Researcher: The target is a type II toxin-antitoxin system HigB family toxin from Planctomycetota.

Target sequence: MVVIALKRLRDFWESHPDAETSLRVWYAATEAADWSNFSDVRATFGNASIVGSCVVFNSGGNKYRLVTRIRYQTRTVFVLRVMTHAEYDDQEKWQADCGCHKPAPPKGPRPVKKSPKKKGS

Starting minibinder: SEDEEEEFDEYMFEFMLELDYLFDKYKEKFEELKGRPMTEKEKRKMVDILHKTMKKLMNMYYTGEIEEMGLTIEEAYFKRMEELNKELEDFVKQ

A model of the two together, with the target as the first chain:
């Protein structure tokens, strides 16, 4: 799988140093994996669960949760959020923040956008 | 900066969704041109093309190449999308 991106995992373990080993193990195992469906995900990580369009993994035992979006056809895994167990207990908030129940918008070639940050000069 | 990182993550999420769309689009084009279904090996080759471009954009961002080229994240994204479409067109013509 291609994991997008290691940076989000690194940022989390810089503020949570005890997460680094388990997140590095998760990243390496996921990058080496070739998942065609959720059954394959569960064969690699027995604690994986589905929440809407999100796939959730445990890390560091039960201390941390990884929320991801997986596209099996294109072999991609997007790291949406890494959170503490306490943050995970607020299920409505993190599911909304991660868009686990939102339909993906249709995409065409070359949508025209204006970035809010680029207003002005 | 945190604002630039958030912007890049938004484009990378959009890129992931666009890869699914492009896969379906070029699979249909391939099957129309060849008059047969794509094989699993051919699907894997197309996925490798998608991955190459996605990894290129990630590498450009994390090494600072986007800034060195004087590009915005948006400009780098759409340039990679142009390259990807060209590579996919070339792939289905083979």
């Amino acid at each position: 799988m291609v994991v997008i991106a290691l940076k989000r995992l690194r940022d989390f373990w810089e503020s949570h140093p005890d997460a680094e080993t388990s997140l590095r193990v998760w990243y390496a195992a996921t990058e080496a994996a070739d998942w065609s469906n959720f059954s394959d995900v569960r064969a690699t990580f027995g604690n994986a669960s589905i929440v809407g369009s999100c796939v959730v993994f445990n890390s560091g035992g039960n201390k941390y949760r990884l929320v991801t979006r997986i596209r099996y056809q294109t072999r991609t895994v997007f790291v949406l959020r890494v959170m503490t167990h306490a943050e995970y207990d607020d299920q409505e908030k993190w599911q909304a923040d991660c868009g686990c129940h939102k339909p993906a918008p249709p995409k065409g070639p070359r949508p025209v956008k204006k970035s809010p940050k680029k207003k002005g000069s | 900066s945190e604002d630039e990182e958030e912007e890049f993550d938004e484009y990378m999420f959009e890129f992931m969704l666009e890869l699914d769309y492009l896969f379906d689009k070029y699979k249909e084009k391939f099957e129309e041109l060849k008059g047969r279904p794509m094989t699993e090996k051919e699907k894997r080759k197309m996925v490798d093309i998608l991955h190459k471009t996605m990894k290129k954009l990630m590498n450009m961002y994390y090494t600072g190449e986007i800034e060195e080229m004087g590009l915005t994240i948006e400009e780098a994204y759409f340039k990679r999308m142009e390259e990807l479409n060209k590579e996919l067109e070339d792939f289905v013509k083979q």

Modeller: All structures and binding effects here are computed predictions, plausible estimates rather than measurements.

Researcher: True or false: E5Q/F13I, in the binder's first helix, strengthens binding.

Modeller: False; predicted binding gets much weaker. Binder E5 forms a salt bridge with target K7, whereas neutral Q5 finds no lasting partner. Binder F13 rests on target R69 and F78, and the smaller isoleucine keeps only F78. Either loss could matter, and this variant cannot separate them. The starting design remains the template.

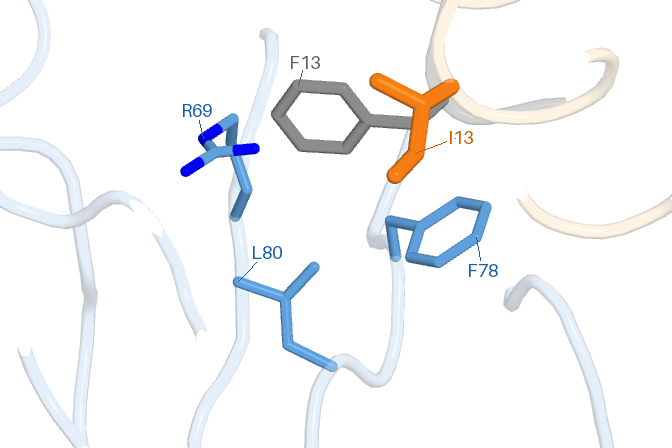
F13I beside target R69, F78 and L80, with the old side chain gray, the new one orange and target residues blue. In every panel, a dashed line is a polar contact in that particular model; the text follows the consensus of the predictions, so the two can differ.

Researcher: Is binding enhanced by the E7N/T72Y variant?

Modeller: No, it is predicted to be essentially unaltered. Binder position 7, in the first helix, goes from no stable contact to brushing target K113. In a binder loop, T72 only grazes target K118, while Y72 lies against S115, P116 and K117 and hydrogen bonds to the K117 backbone. This lysine- and proline-rich tail is probably flexible, so touching it may earn little. Neither mutation is kept.

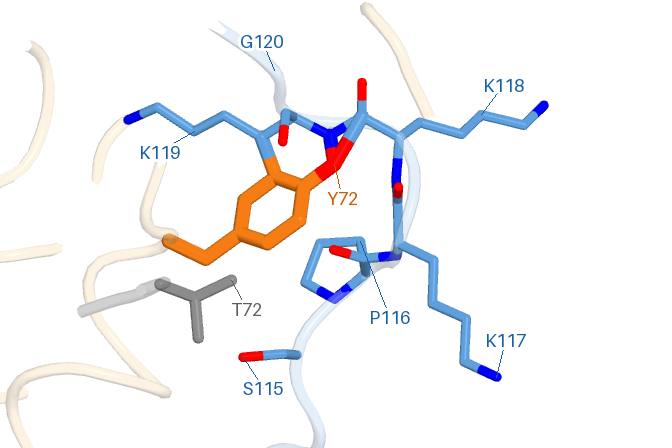
T72Y beside the target stretch from S115 to G120.

Researcher: Does F23A/H51Q leave binding unchanged?

Modeller: Yes, unchanged in the prediction. Alanine at binder position 23, in the first helix, still touches target Q73, so the ring seems dispensable. In the second helix, Q51 gives up histidine's packing against target R75 but preserves the contact with V2 and the hydrogen bonds to the T74 and R75 backbone. The template stays.

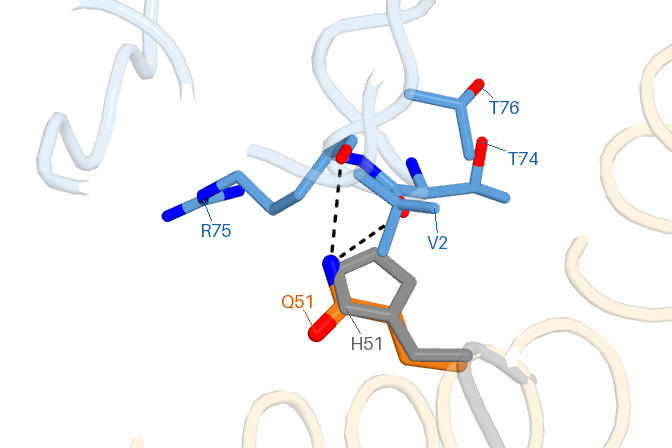
H51Q with target V2, T74, R75 and T76.

Researcher: What is the expected outcome of M12A relative to the template?

Modeller: Likely severely impaired. From the first helix, binder M12 packs against I4 on a target strand, while alanine hardly reaches I4 or F78. Removing the long nonpolar side chain probably leaves this hydrophobic patch poorly covered, so methionine stays.

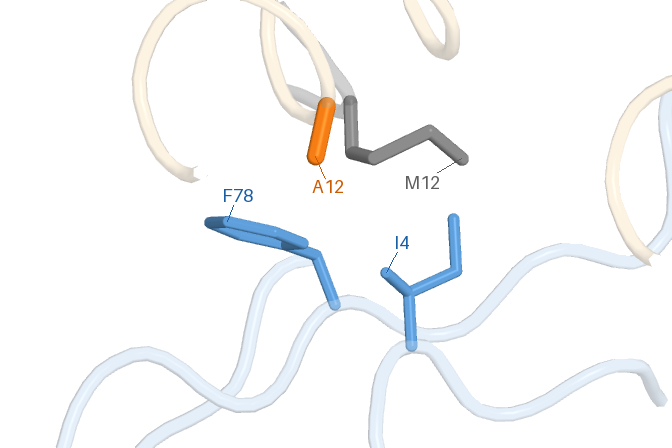
M12A with target I4 and F78.

Researcher: Would ordering E5R give me a better binder than I have now?

Modeller: No, the prediction is a far worse binder. Binder E5 pairs with target K7 but also sits near the negative D11. Arginine bridges to D11 instead, and the binder shifts: its M12 loses target I4, its F13 loses F78 and its M16 loses R71. The new salt bridge apparently cannot make up for the lost K7 pairing and disturbed packing, and the mutation is dropped.

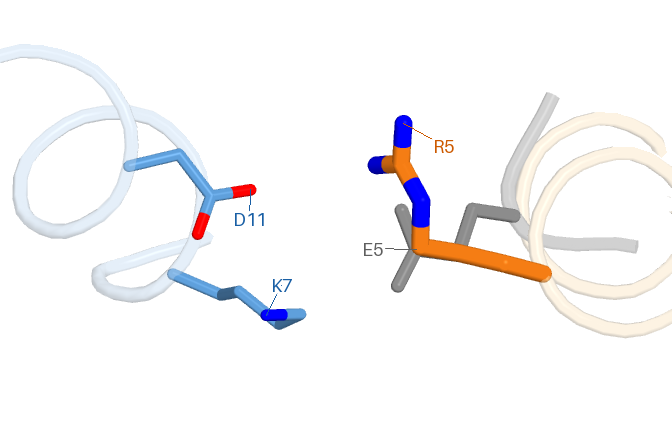
E5R with target K7 and D11.

Researcher: Evaluate D9E/E18D: better binder, worse binder, or equivalent?

Modeller: A worse binder, as modelled. Both mutations are in the first helix and preserve charge. Binder D9 forms a salt bridge with target R8, but the longer glutamate only skims R8 and F78. Position 18 trades faint contact with target G108 and P109 for faint contact with R110. The lost bridge is a plausible cause, though aspartate at 18 also suits a helix less well. Neither is kept.

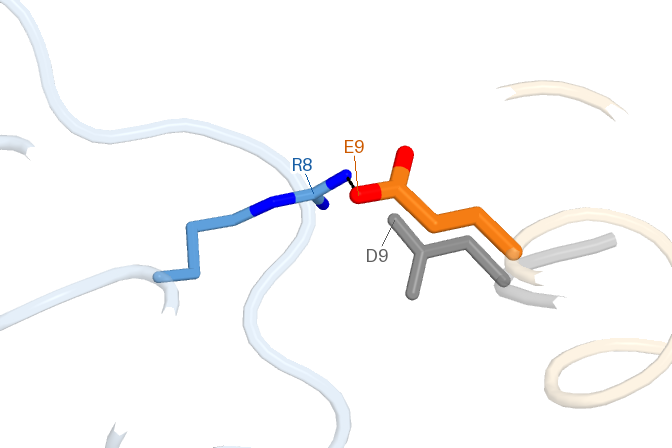
D9E beside target R8.

Researcher: True or false: E5D strengthens binding.

Modeller: True, predicted binding improves. Binder D5 retains the salt bridge to target K7 and now packs against that lysine too, while binder M16 gains contact with target I4. The shorter acid may seat the helix more snugly. With the glutamine and arginine variants, this suggests that position 5 needs a negative charge facing K7. E5D joins the template.

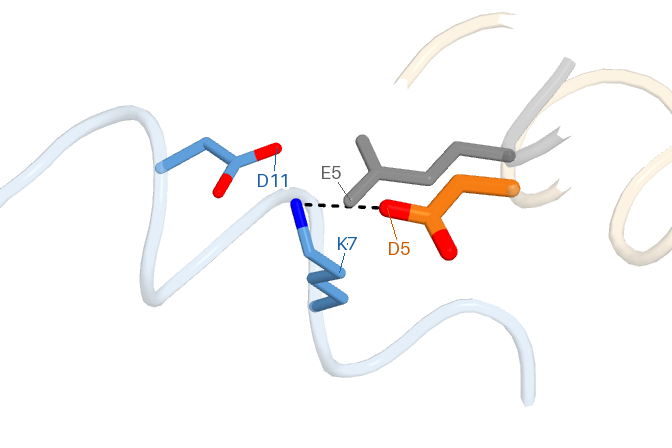
E5D with target K7 and D11.

Researcher: Is binding enhanced by D3E?

Modeller: No, it is expected to stay essentially the same. Near the start of the binder's first helix, neither acid holds a contact with the target. Binder E18 picks up a hydrogen bond to the target R110 backbone, without evident benefit. The template keeps D3.

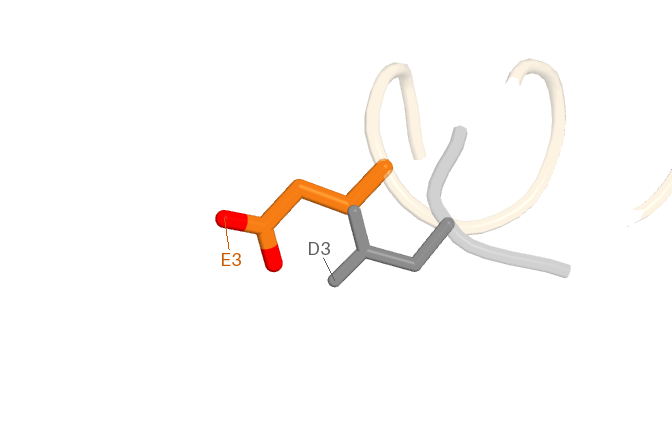
D3E, with no target residue near enough to be drawn.

Researcher: Does H51W leave binding unchanged?

Modeller: No, predicted binding drops sharply. Binder H51 fits against target V2 and R75 and hydrogen bonds to the T74 and R75 backbone. With tryptophan, no reliable bound arrangement emerges, so its contacts cannot be described. Its double ring is presumably too bulky for the site, and it is not adopted.

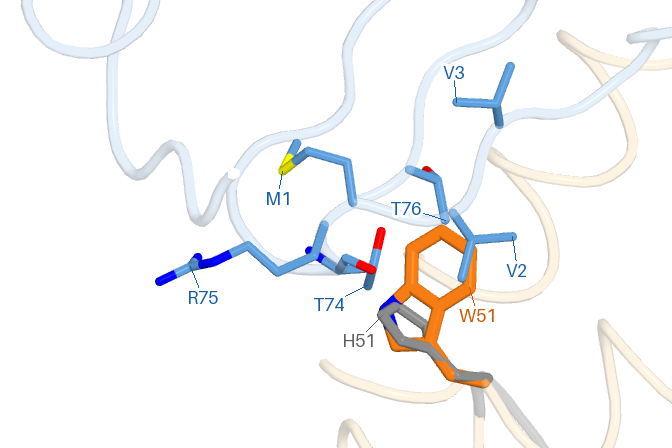
H51W laid onto the earlier design's pose, with target M1 to V3 and T74 to T76.

Researcher: What should I expect from H51Q alone, relative to the template?

Modeller: Likely comparable binding. Glutamine again keeps the hydrogen bonds to the target backbone and the V2 contact, while losing the packing on R75. Its amide can donate hydrogen bonds much as histidine does, so modest size and polarity seem more important here than a ring. H51 remains in the template.

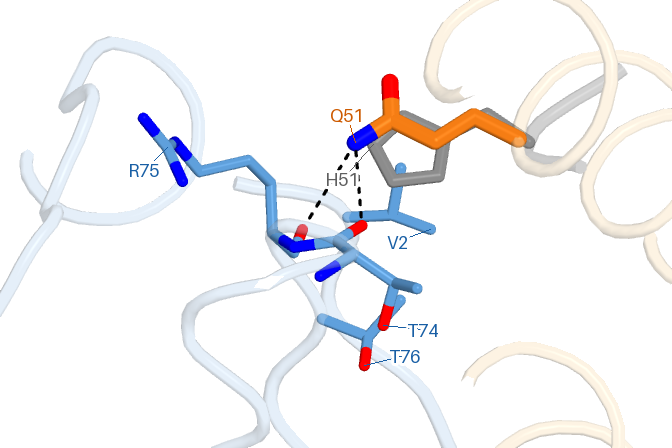
H51Q against target V2 and T74 to T76.

Researcher: Would ordering E75D give me a better binder?

Modeller: No, an equivalent one is predicted. Binder position 75 lies in the fourth helix, and neither acid engages the target steadily there, so shortening it probably has little to disturb. It is not carried forward.

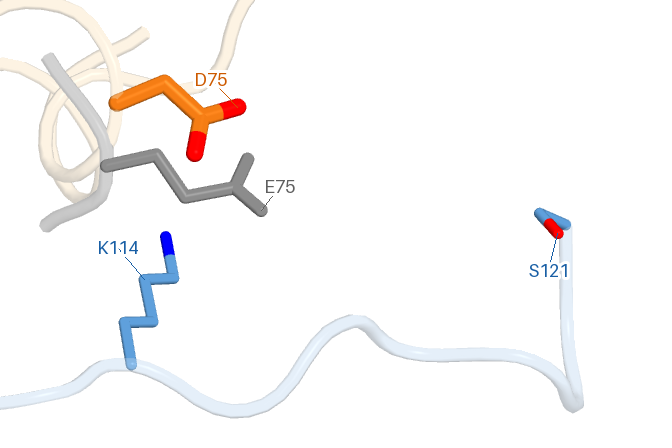
E75D with target K114 and S121.

Researcher: Evaluate F13Y/E18R: better, worse, or equivalent?

Modeller: Equivalent, by prediction. In the template, binder F13 contacts target R69, F78 and L80. Tyrosine keeps R69 and F78 and adds a hydrogen bond to R69, although binder M16 loses touch with that arginine. Binder R18 lies along target R110 and hydrogen bonds to its backbone, where glutamate made only glancing contact. Gains and losses may cancel, and the template is unchanged.

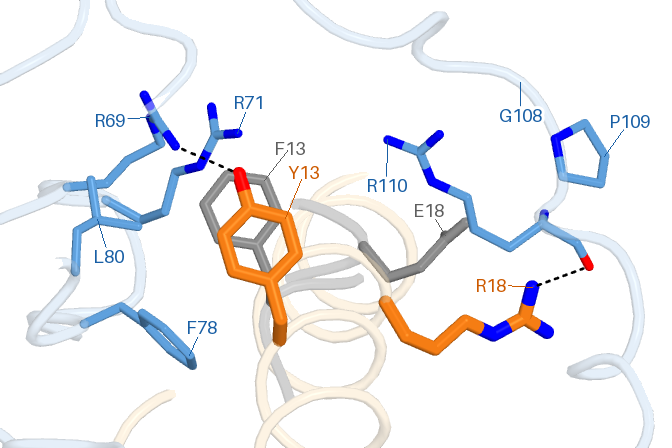
F13Y/E18R with target R69, F78, L80 and the G108 to R110 loop.

Researcher: True or false: K55W/Y62Q, in the binder's second helix, strengthens binding.

Modeller: False; modelled binding becomes much weaker. Binder W55 touches target V2 just as lysine did, but Q62 loses the tyrosine's packing against target K7. Binder M16 also leaves target I4, and binder H51 loses its hydrogen bond to the R75 backbone. The missing tyrosine ring, the added tryptophan bulk or both could be responsible. Both are set aside.

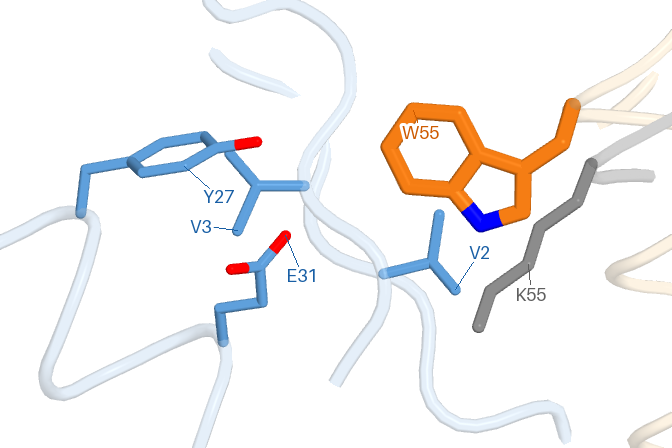
K55W with target V2, V3, Y27 and E31.

Researcher: Is binding enhanced by E18G?

Modeller: No, it is predicted to diminish. Binder E18 only brushes target P109 and R110, and glycine makes no stable contact, which alone explains little. Further along the helix, however, binder D5 and D9 lose their packing against target K7 and R8. Glycine may loosen this helix, an idea consistent with helix-friendly arginine appearing in an equivalent variant and aspartate in a weaker one. E18 stays.

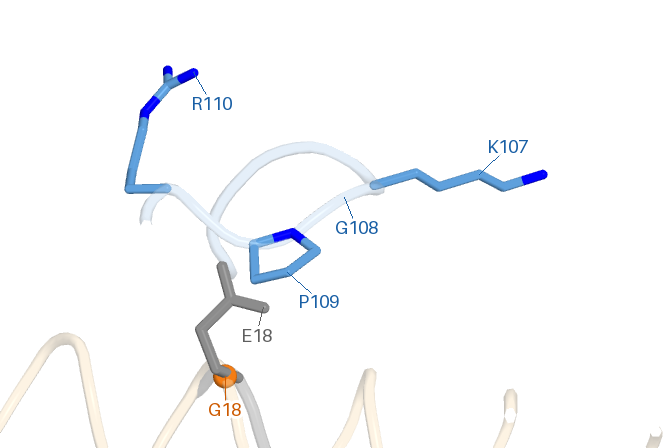
E18G beside the target loop from K107 to R110.

Researcher: Does M54L/E82H leave binding unchanged?

Modeller: No, predicted binding goes up. In the second helix, binder M54 touches target I4, while the branched leucine covers both V2 and I4. Binder position 82, in the fourth helix, has no steady target contact before or after. Fuller hydrophobic packing is the likelier explanation, though neither mutation appears alone to confirm it. Both enter the template.

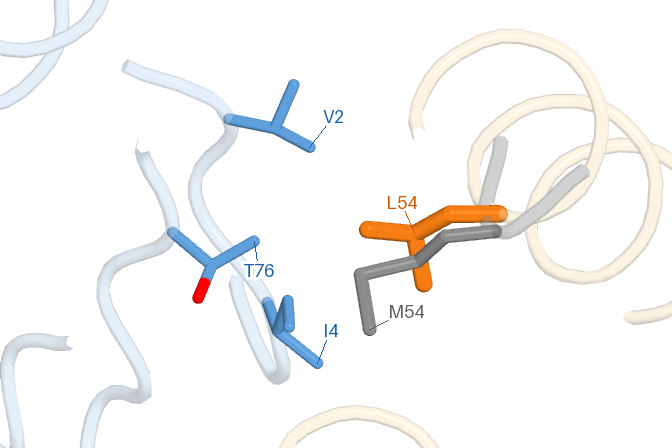
M54L with target V2, I4 and T76.

Researcher: What is the expected outcome of R44T relative to that template?

Modeller: Likely comparable. From the second helix, binder R44 forms a salt bridge with target D34 but also sits near the positive R75. Threonine engages neither, so attraction and repulsion may be disappearing together. R44 is retained.

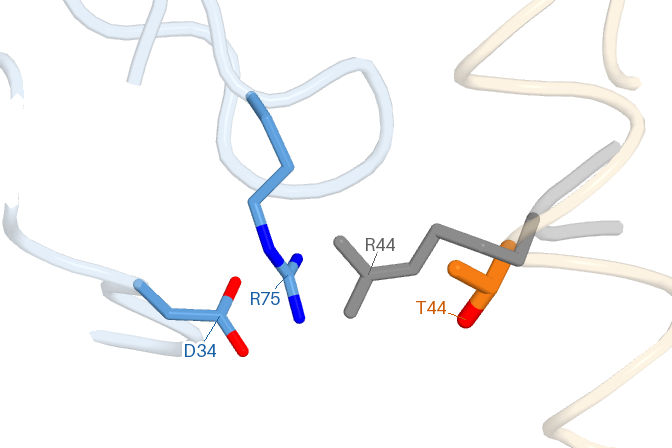
R44T with target D34 and R75.

Researcher: Which design is best overall?

Modeller: The one carrying E5D/M54L/E82H. It is predicted to bind far better than the starting design, and its interface is modelled with confidence.

Final sequence: SEDEDEEFDEYMFEFMLELDYLFDKYKEKFEELKGRPMTEKEKRKMVDILHKTLKKLMNMYYTGEIEEMGLTIEEAYFKRMHELNKELEDFVKQ

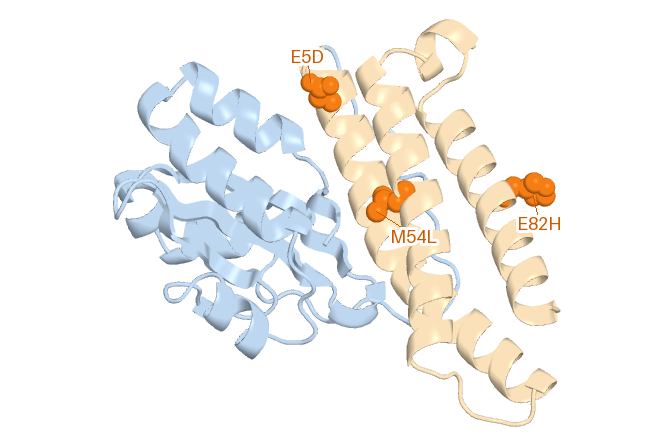
The whole final complex, with the target pale blue, the binder pale orange and side chains that differ from the start as orange spheres.

Researcher: What does this target want from a binder?

Modeller: The predictions favor nonpolar cover for the target's V2, I4 and F78, supplied by binder M12, M16, L54 and M58, with an aromatic residue at 13. Beside that patch, they favor short acids at binder positions 5 and 9, facing target K7 and R8, and keeping Y62 against K7. Binder position 51 suits a moderately sized hydrogen bond donor, histidine or glutamine, for the target's T74 and R75 backbone. Binder D20 also pairs with target R71 and hydrogen bonds to T74, though no variant probes its importance.

They disfavor reversing the charge at binder position 5, trimming 12 to alanine, crowding 51 with tryptophan and putting glycine at 18. Extra contacts with the target's tail bring no predicted gain, whereas a close fit around its V2, I4 and K7 appears to matter most.